Minibinder design against a Streptomyces PIN domain protein

The site on this PIN domain-containing protein from Streptomyces consists mostly of loops and strands, where acidic and basic side chains mix with exposed backbone and a little nonpolar surface. A 65-residue helical binder must cover it while finding partners for the polar groups it removes from water. All structures and outcomes here are computed, with each change judged from a modelled interface rather than measured.

Target sequence: MWRPFVGTTDRPDSVYLDTNCFVDWAQGTHCHREAESMLRAGRAGHVRLFTSTLTLAEARGTSASEHRLRIRTLLQEPYITLVDVTRRVGLLANDLTADRPKIKGADAVHLACACFAGAEVFMTRNFRDFSPGDTYKGVLLRTPFEFGGEGIFPESDIG

Starting binder: MSEEERKMLKEFLEHAKKIAEDVKKEVPPSKAAEFMAEAFRRGKDVYDSLLIFLRLIKKYKAENR

Folding the sequences together gives this model.
């Protein structure tokens, strides 16, 4: 007995957000709705949110200085856990690149941080280097999505 | 099964088999196959099915440590 698949993964226990998630949130571009949905869910305690100290270093891509400061302020919030880029993270990133050569540099470090944190999901819009649906050490790579499939959480301002 | 369902099953299995190979020392292939079938049946789409599969694997590993 088989049914067609409808919808997306709604309620992971934890999500790692890469730098672009925060840039998009701050700029109101690309995956900003999905990023805001995830941030609201994290603030409400429905999902554990991770990123890394690398995000602090990277969060000045094409964003205006105002957006960069908003991201830095947001990353001080207690509901977002920043994984330090340690020696162990660096070794894991090296192993990930050896296994998947297209995942390298900053991408490998972000994924290594997600693996080290034990995140269920790694949310990214970078499909040039990542393959959606792939898994690394139990971390599912996927495209940006809204937590719970809809905005049913209490309205709140994020940064 | 419809063409769309067959395409979804193919995509799911492509990823799920890699996961099963990665955990084969901890999860017997027969159990991984059982979990694939359950995850595909329960999932709303490929991503949802993969997350369900990963949770079934995680639960099995915790119970058989």
């Amino acid at each position: 007995m088989w049914r067609p698949f409808v919808g997306t993964t709604d309620r992971p226990d934890s999500v790692y957000l890469d730098t672009n998630c925060f840039v998009d949130w701050a700029q109101g571009t690309h995956c900003h709705r999905e990023a805001e949905s995830m941030l609201r869910a994290g603030r409400a305690g429905h999902v554990r949110l991770f990123t890394s100290t690398l995000t602090l270093a990277e969060a000045r891509g094409t964003s205006a200085s105002e957006h960069r400061l908003r991201i830095r302020t947001l990353l001080q919030e207690p509901y977002i856990t920043l994984v330090d880029v340690t020696r162990r993270v660096g070794l894991l990133a090296n192993d990930l690149t050896a296994d998947r050569p297209k995942i390298k540099g900053a991408d490998a470090v972000h994924l290594a941080c997600a693996c080290f944190a034990g995140a269920e999901v790694f949310m990214t819009r970078n499909f040039r280097d990542f393959s959606p649906g792939d898994t690394y050490k139990g971390v599912l790579l996927r495209t940006p999505f809204e937590f719970g499939g809809e905005g049913i959480f209490p309205e709140s301002d994020i940064g | 099964m419809s063409e769309e369902e067959r395409k979804m099953l193919k995509e799911f299995l492509e990823h799920a088999k890699k996961i099963a190979e990665d955990v084969k020392k901890e999860v017997p292939p027969s159990k991984a196959a059982e979990f694939m079938a359950e995850a595909f049946r329960r999932g709303k789409d490929v991503y949802d099915s993969l997350l369900i599969f990963l949770r079934l694997i995680k639960k099995y590993k915790a119970e058989n440590r």

Initially, the binder's first helix meets target G133 to T135, and its third helix runs along target T8 to D13, E120, L140 and R142. Each round modifies the reference, meaning the best design so far. All replacements are in the binder.

Under I19L and I52V in round 1, predicted affinity moves upward. L19 in the first helix rests on target T135 as isoleucine did, while position 52 in the third makes no lasting contact before or after. The pose shifts: binder H15 trades a hydrogen bond to the target's G133 backbone for bonds to the P132 and D134 backbone, and binder L51 reaches target L140. Better seating may explain the gain, and both replacements enter the reference.

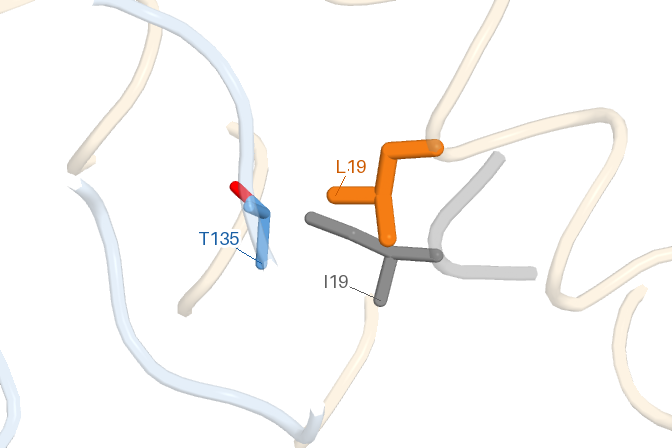
I19L beside target T135, with the old side chain gray, the new one orange and target residues blue. Only one of the repeated predictions is pictured each time, with dashes for its possible hydrogen bonds; the text follows the consensus of the predictions, so the two can differ.

Given Y47N, D48S, R55Q and K59R in round 2, modelled binding rises. All lie in the third helix. Y47 covered target P132, G133, R142 and T143, whereas N47 keeps only R142. S48 gives up the aspartate's hydrogen bond to target T9 but removes a negative charge near target D10. Q55 exchanges a salt bridge with target E120 for hydrogen bonds to E120 and the R11 backbone, and position 59 stays clear of the target. The pose shifts again and all four are kept, with no way to apportion credit.

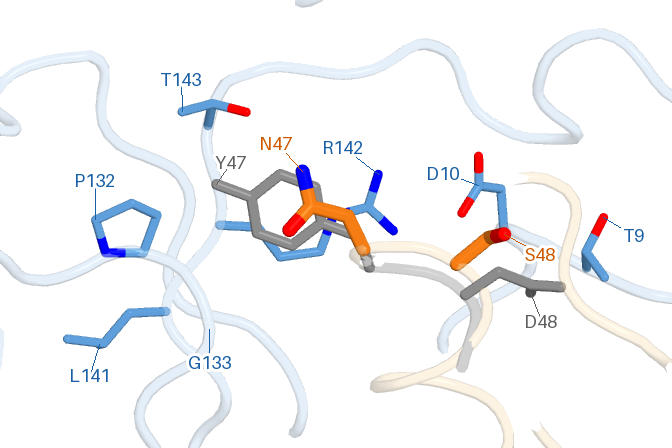
Y47N and D48S with target T9, D10, P132, G133 and R142.

The predicted call for L19S, K44W and S48E in round 3 is a large loss. L19 lay against target T135, while loop residue K44 and S48 grazed the region around target T9. The variant cannot be placed reliably; lost nonpolar contact, added bulk or an acid near target D10 could each contribute.

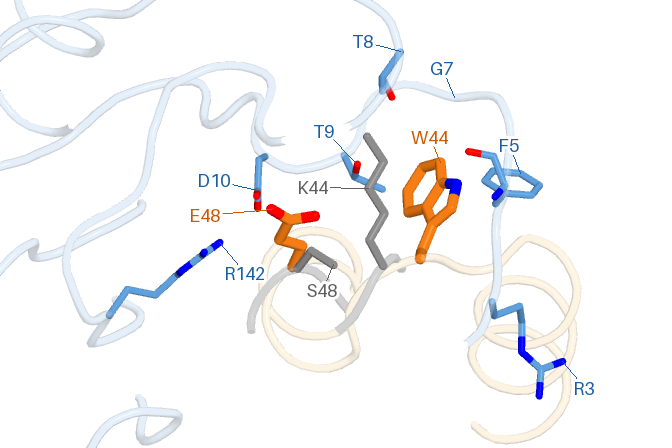
K44W and S48E overlaid on the earlier pose, near target T9 and D10.

With R42E, D45G, L51A and Q55E in round 4, the computed verdict is severe impairment. No dependable complex emerges. Alanine probably cannot fill the space L51 occupied among target D10, P12, E120 and L140, and E55 would face the like charge of E120. R42 had touched target F5, whereas D45 had no regular partner.

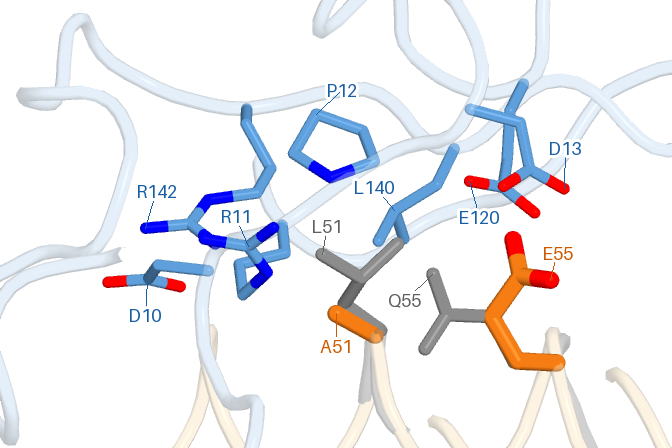
L51A and Q55E overlaid on the earlier pose, near target D10, P12, E120 and L140.

The F40Q, S49D and L50I variant of round 5 has a far looser predicted grip, and its position is uncertain. F40 in the second helix leaned on target R3, L50 covered target G133 and L140, and S49 had no persistent contact. Isoleucine branches nearer the backbone and may fit less well, although the polar replacements could also disturb the fold.

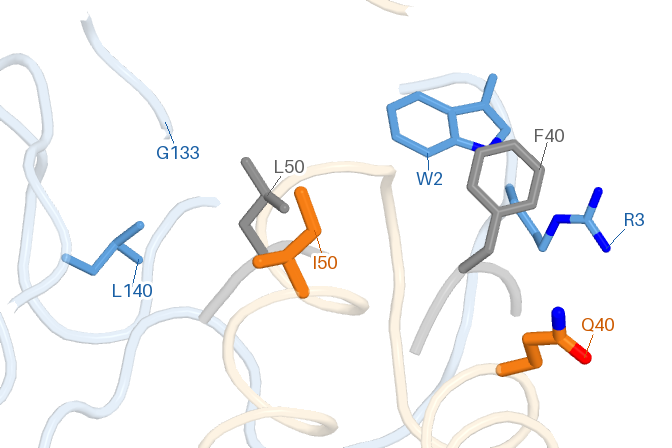
F40Q and L50I overlaid on the earlier pose, near target R3, G133 and L140.

Under M8R, R41K, N47F and Q55K in round 6, expected affinity moves downward. F47 adds contact with target P132 and G133, and K55 replaces the glutamine's hydrogen bonds with salt bridges to target D13 and E120. Position 8 remains unengaged, position 41 loses its faint contacts, and binder F40 leaves target R3 as the pose shifts. The new pairings may not compensate for the lost bond to the target's R11 backbone.

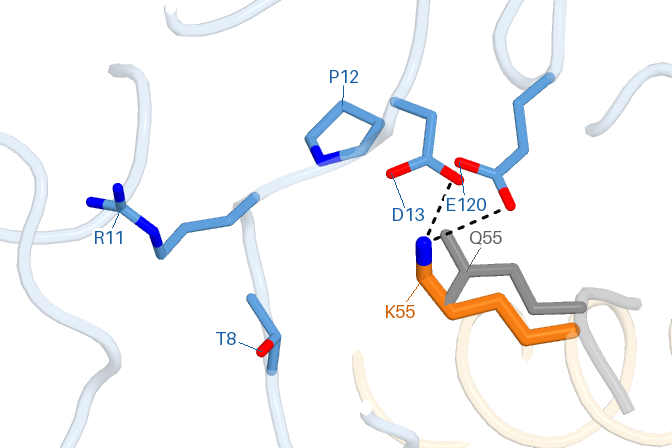
Q55K with target R11, D13 and E120.

Given G43D and K58L in round 7, predicted binding drops sharply, leaving no trustworthy pose. K58 formed salt bridges with target D13 and E120, which leucine cannot make. G43 only brushed target R3 and T9, but its loop may need glycine's flexibility.

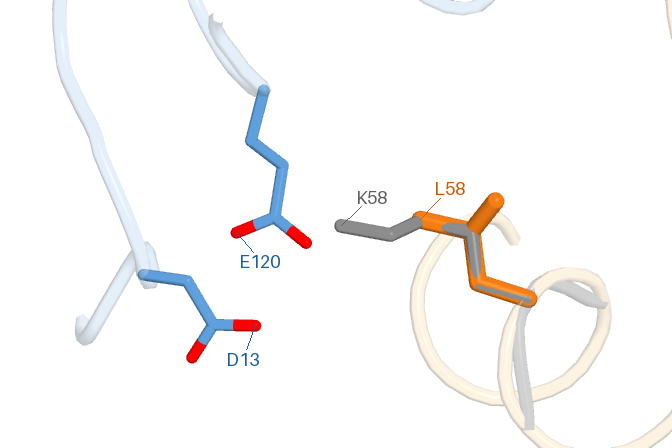
K58L overlaid on the earlier pose, near target D13 and E120.

The computed call for L19S, R41T, R42S and L51Y in round 8 is a heavy loss. The binder finds no settled position. Tyrosine may be too large for L51's place between target P12 and L140. The other replacements shorten side chains that met target T135 or lay near target R3 and F5.

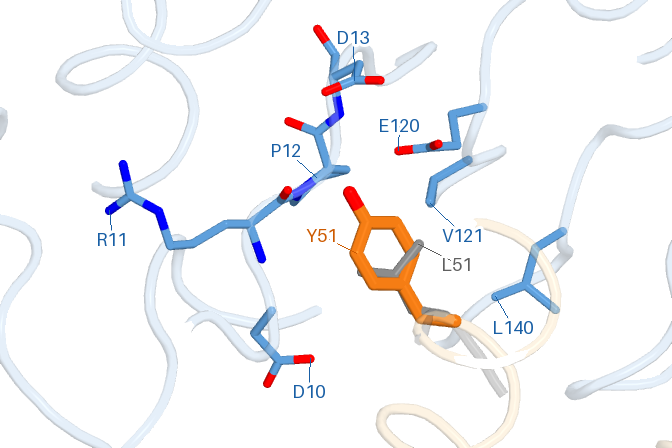
L51Y overlaid on the earlier pose, near target D10, P12, E120 and L140.

With M8R, H15Q, N47D and Q55K in round 9, the predicted verdict is major impairment, and docking is unreliable. H15 hydrogen-bonded to target D134 and the P132 and G133 backbone, a geometry glutamine may not reproduce. N47 touched target R142 and Q55 bonded to target R11 and E120, while M8 had no partner. An aspartate near R142 evidently does not rescue this combination.

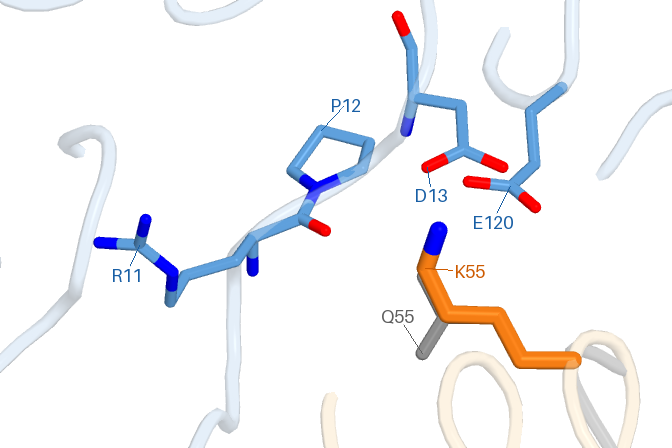
Q55K overlaid on the earlier pose, near target R11, D13 and E120.

The K18E, F40D, D45E and S49A variant of round 10 is modelled to grip far more loosely, with no credible placement. K18E turns a salt bridge with target D134 into likely repulsion, and F40D removes the ring beside target R3. Neither D45 nor S49 had a consistent contact.

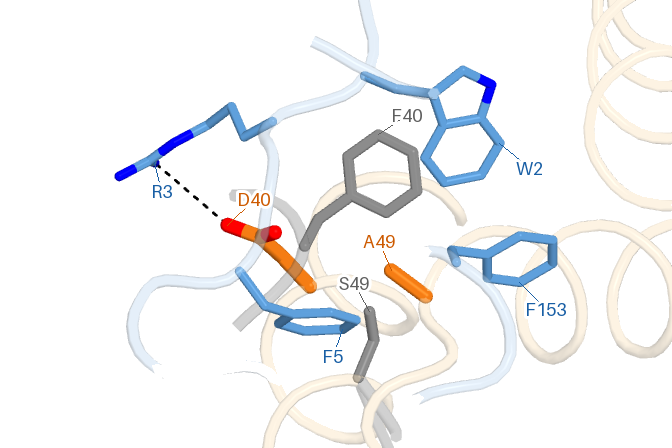
F40D and S49A with target W2, R3 and F5.

Under L19T, D22L and R42L in round 11, predicted affinity moves steeply downward. L19 and, marginally, D22 met target T135, while R42 lay against target F5. The new arrangement is unresolved, but a smaller, more polar residue at 19 may cover T135 poorly.

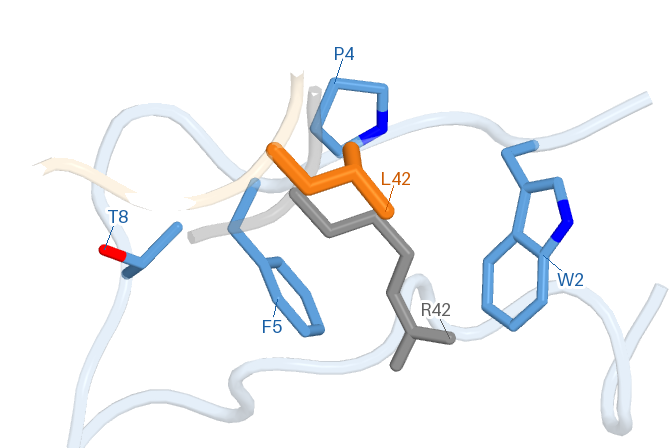
R42L with target F5 and T8.

Given M8Q and S48N in round 12, computed binding drops. N48 hydrogen-bonds to target D10, which serine only skimmed. Position 8 stays free, and binder F40 loses target R3. These contacts do not clearly explain the decline.

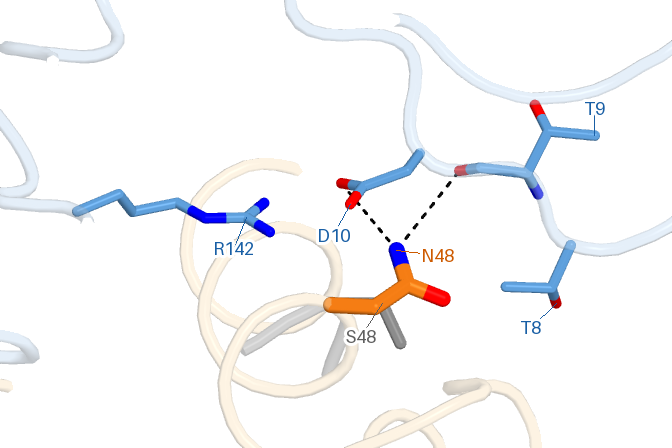
S48N with target T9, D10 and R142.

The predicted call for M8I and L19E in round 13 is a large loss, without a well-defined complex. M8 had no lasting contact, so suspicion falls on E19, which puts a charge against target T135 and next to acidic D134.

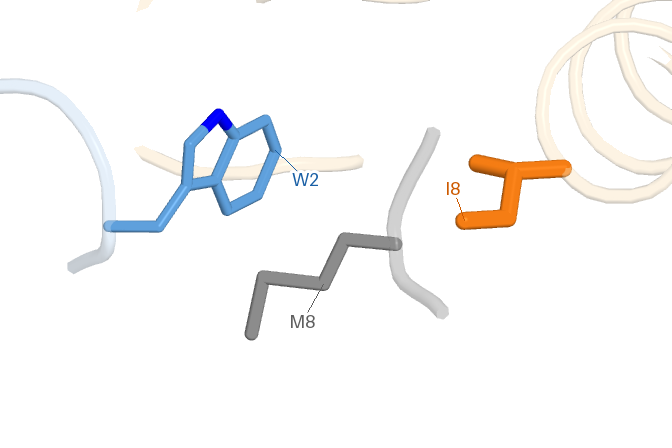
M8I overlaid on the earlier pose, near target W2.

With L50I and L54H in round 14, the modelled verdict is severe impairment. The pose is again uncertain. L50 covered target G133 and L140, and L54 lightly met target E120, G138 and L140. Both variants containing L50I fare badly, suggesting a shape requirement, though neither tests it alone.

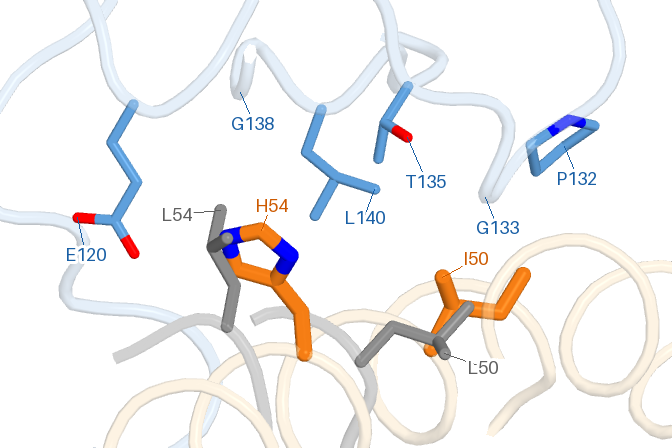
L54H and L50I with target E120, G133, G138 and L140.

The M8R, S30E and L56A variant of round 15 has a tighter predicted grip. These positions, one in each helix, make no sustained target contact before or after. Binder S48 gains a hydrogen bond to target D10 and binder F40 loses target R3, much as in round 12, so contacts do not explain the gain. The effect may be indirect. All three join the reference.

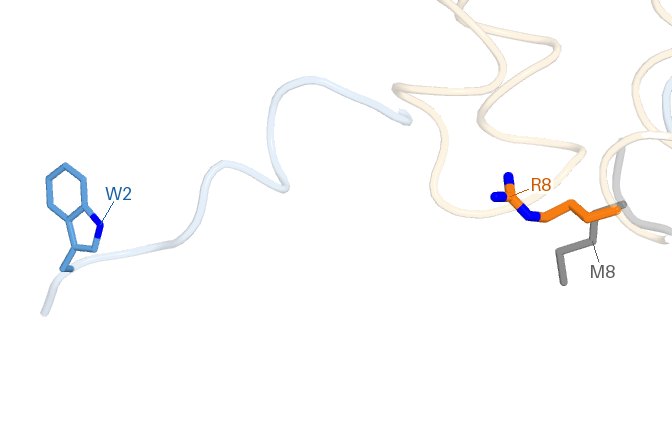
M8R with target W2.

Under K44E, N47V and L54A in round 16, expected affinity moves far downward, and no pose is dependable. K44 pairs with target D10 in the reference, so glutamate would likely repel it. Valine changes the contact with target R142, and alanine shortens a side chain bordering target L140.

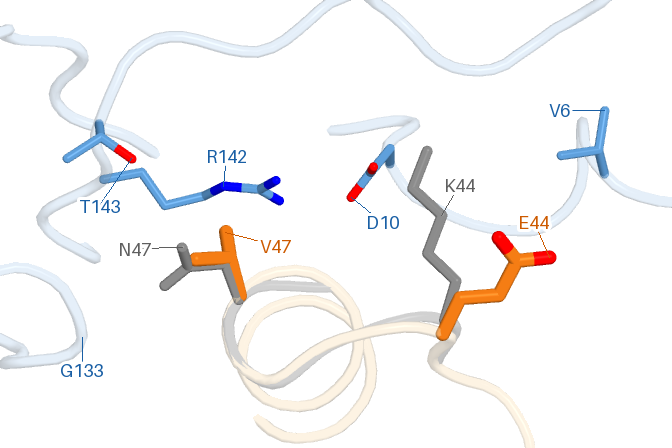
N47V and K44E overlaid on the earlier pose, near target D10 and R142.

Given L19V, N47Y, L50D and L54I in round 17, predicted binding drops sharply. The binder cannot be located with confidence. D50 would bury a charge against target G133 and L140, a plausible cause. The other replacements reshape contacts with target T135, R142 and the edge of L140.

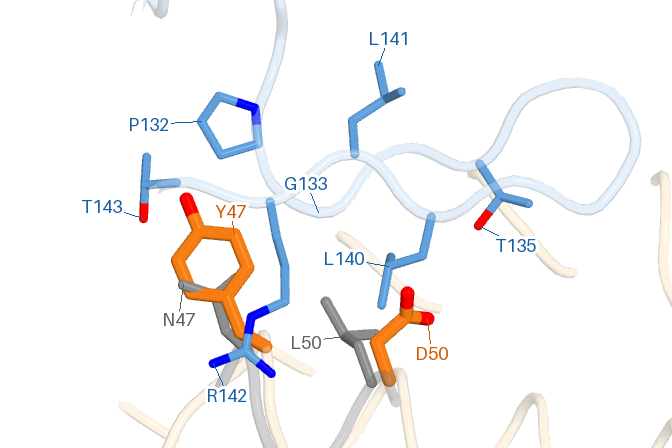
N47Y and L50D overlaid on the earlier pose, near target G133, L140 and R142.

The best design is the round 15 variant, carrying M8R, I19L, S30E, Y47N, D48S, I52V, R55Q, L56A and K59R. It is predicted to bind far better than the starting binder, through a confidently modelled interface.

Final binder: MSEEERKRLKEFLEHAKKLAEDVKKEVPPEKAAEFMAEAFRRGKDVNSSLLVFLQAIKRYKAENR

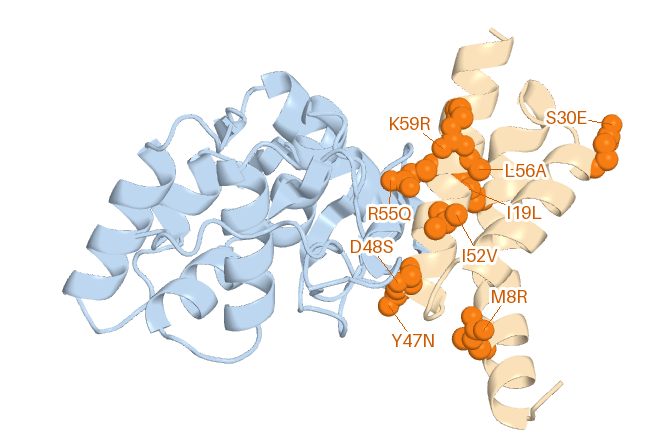
The final complex, with the target pale blue, the binder pale orange and side chains that differ from the start as orange spheres.

The predictions favor a binder with leucines at 19, 50 and 51, covering target T135, G133, L140 and P12. Around them, binder H15 bonds to the target's P132 and G133 backbone and to D134, while lysines at 18, 44 and 58 pair with target D134, D10 and E120. Neutral polar residues suit the third helix, with N47 against target R142, S48 bonding to D10, and Q55 bonding to E120 and the R11 backbone. Binder R42 adds a bond to the target's T8 backbone, and V52 rests on T9.

Because replacements come in groups, preferences at single positions remain inferences. The models argue against acids facing target D10, E120 or D134, against resizing or charging those leucines, and against assuming that extra contacts improve a design.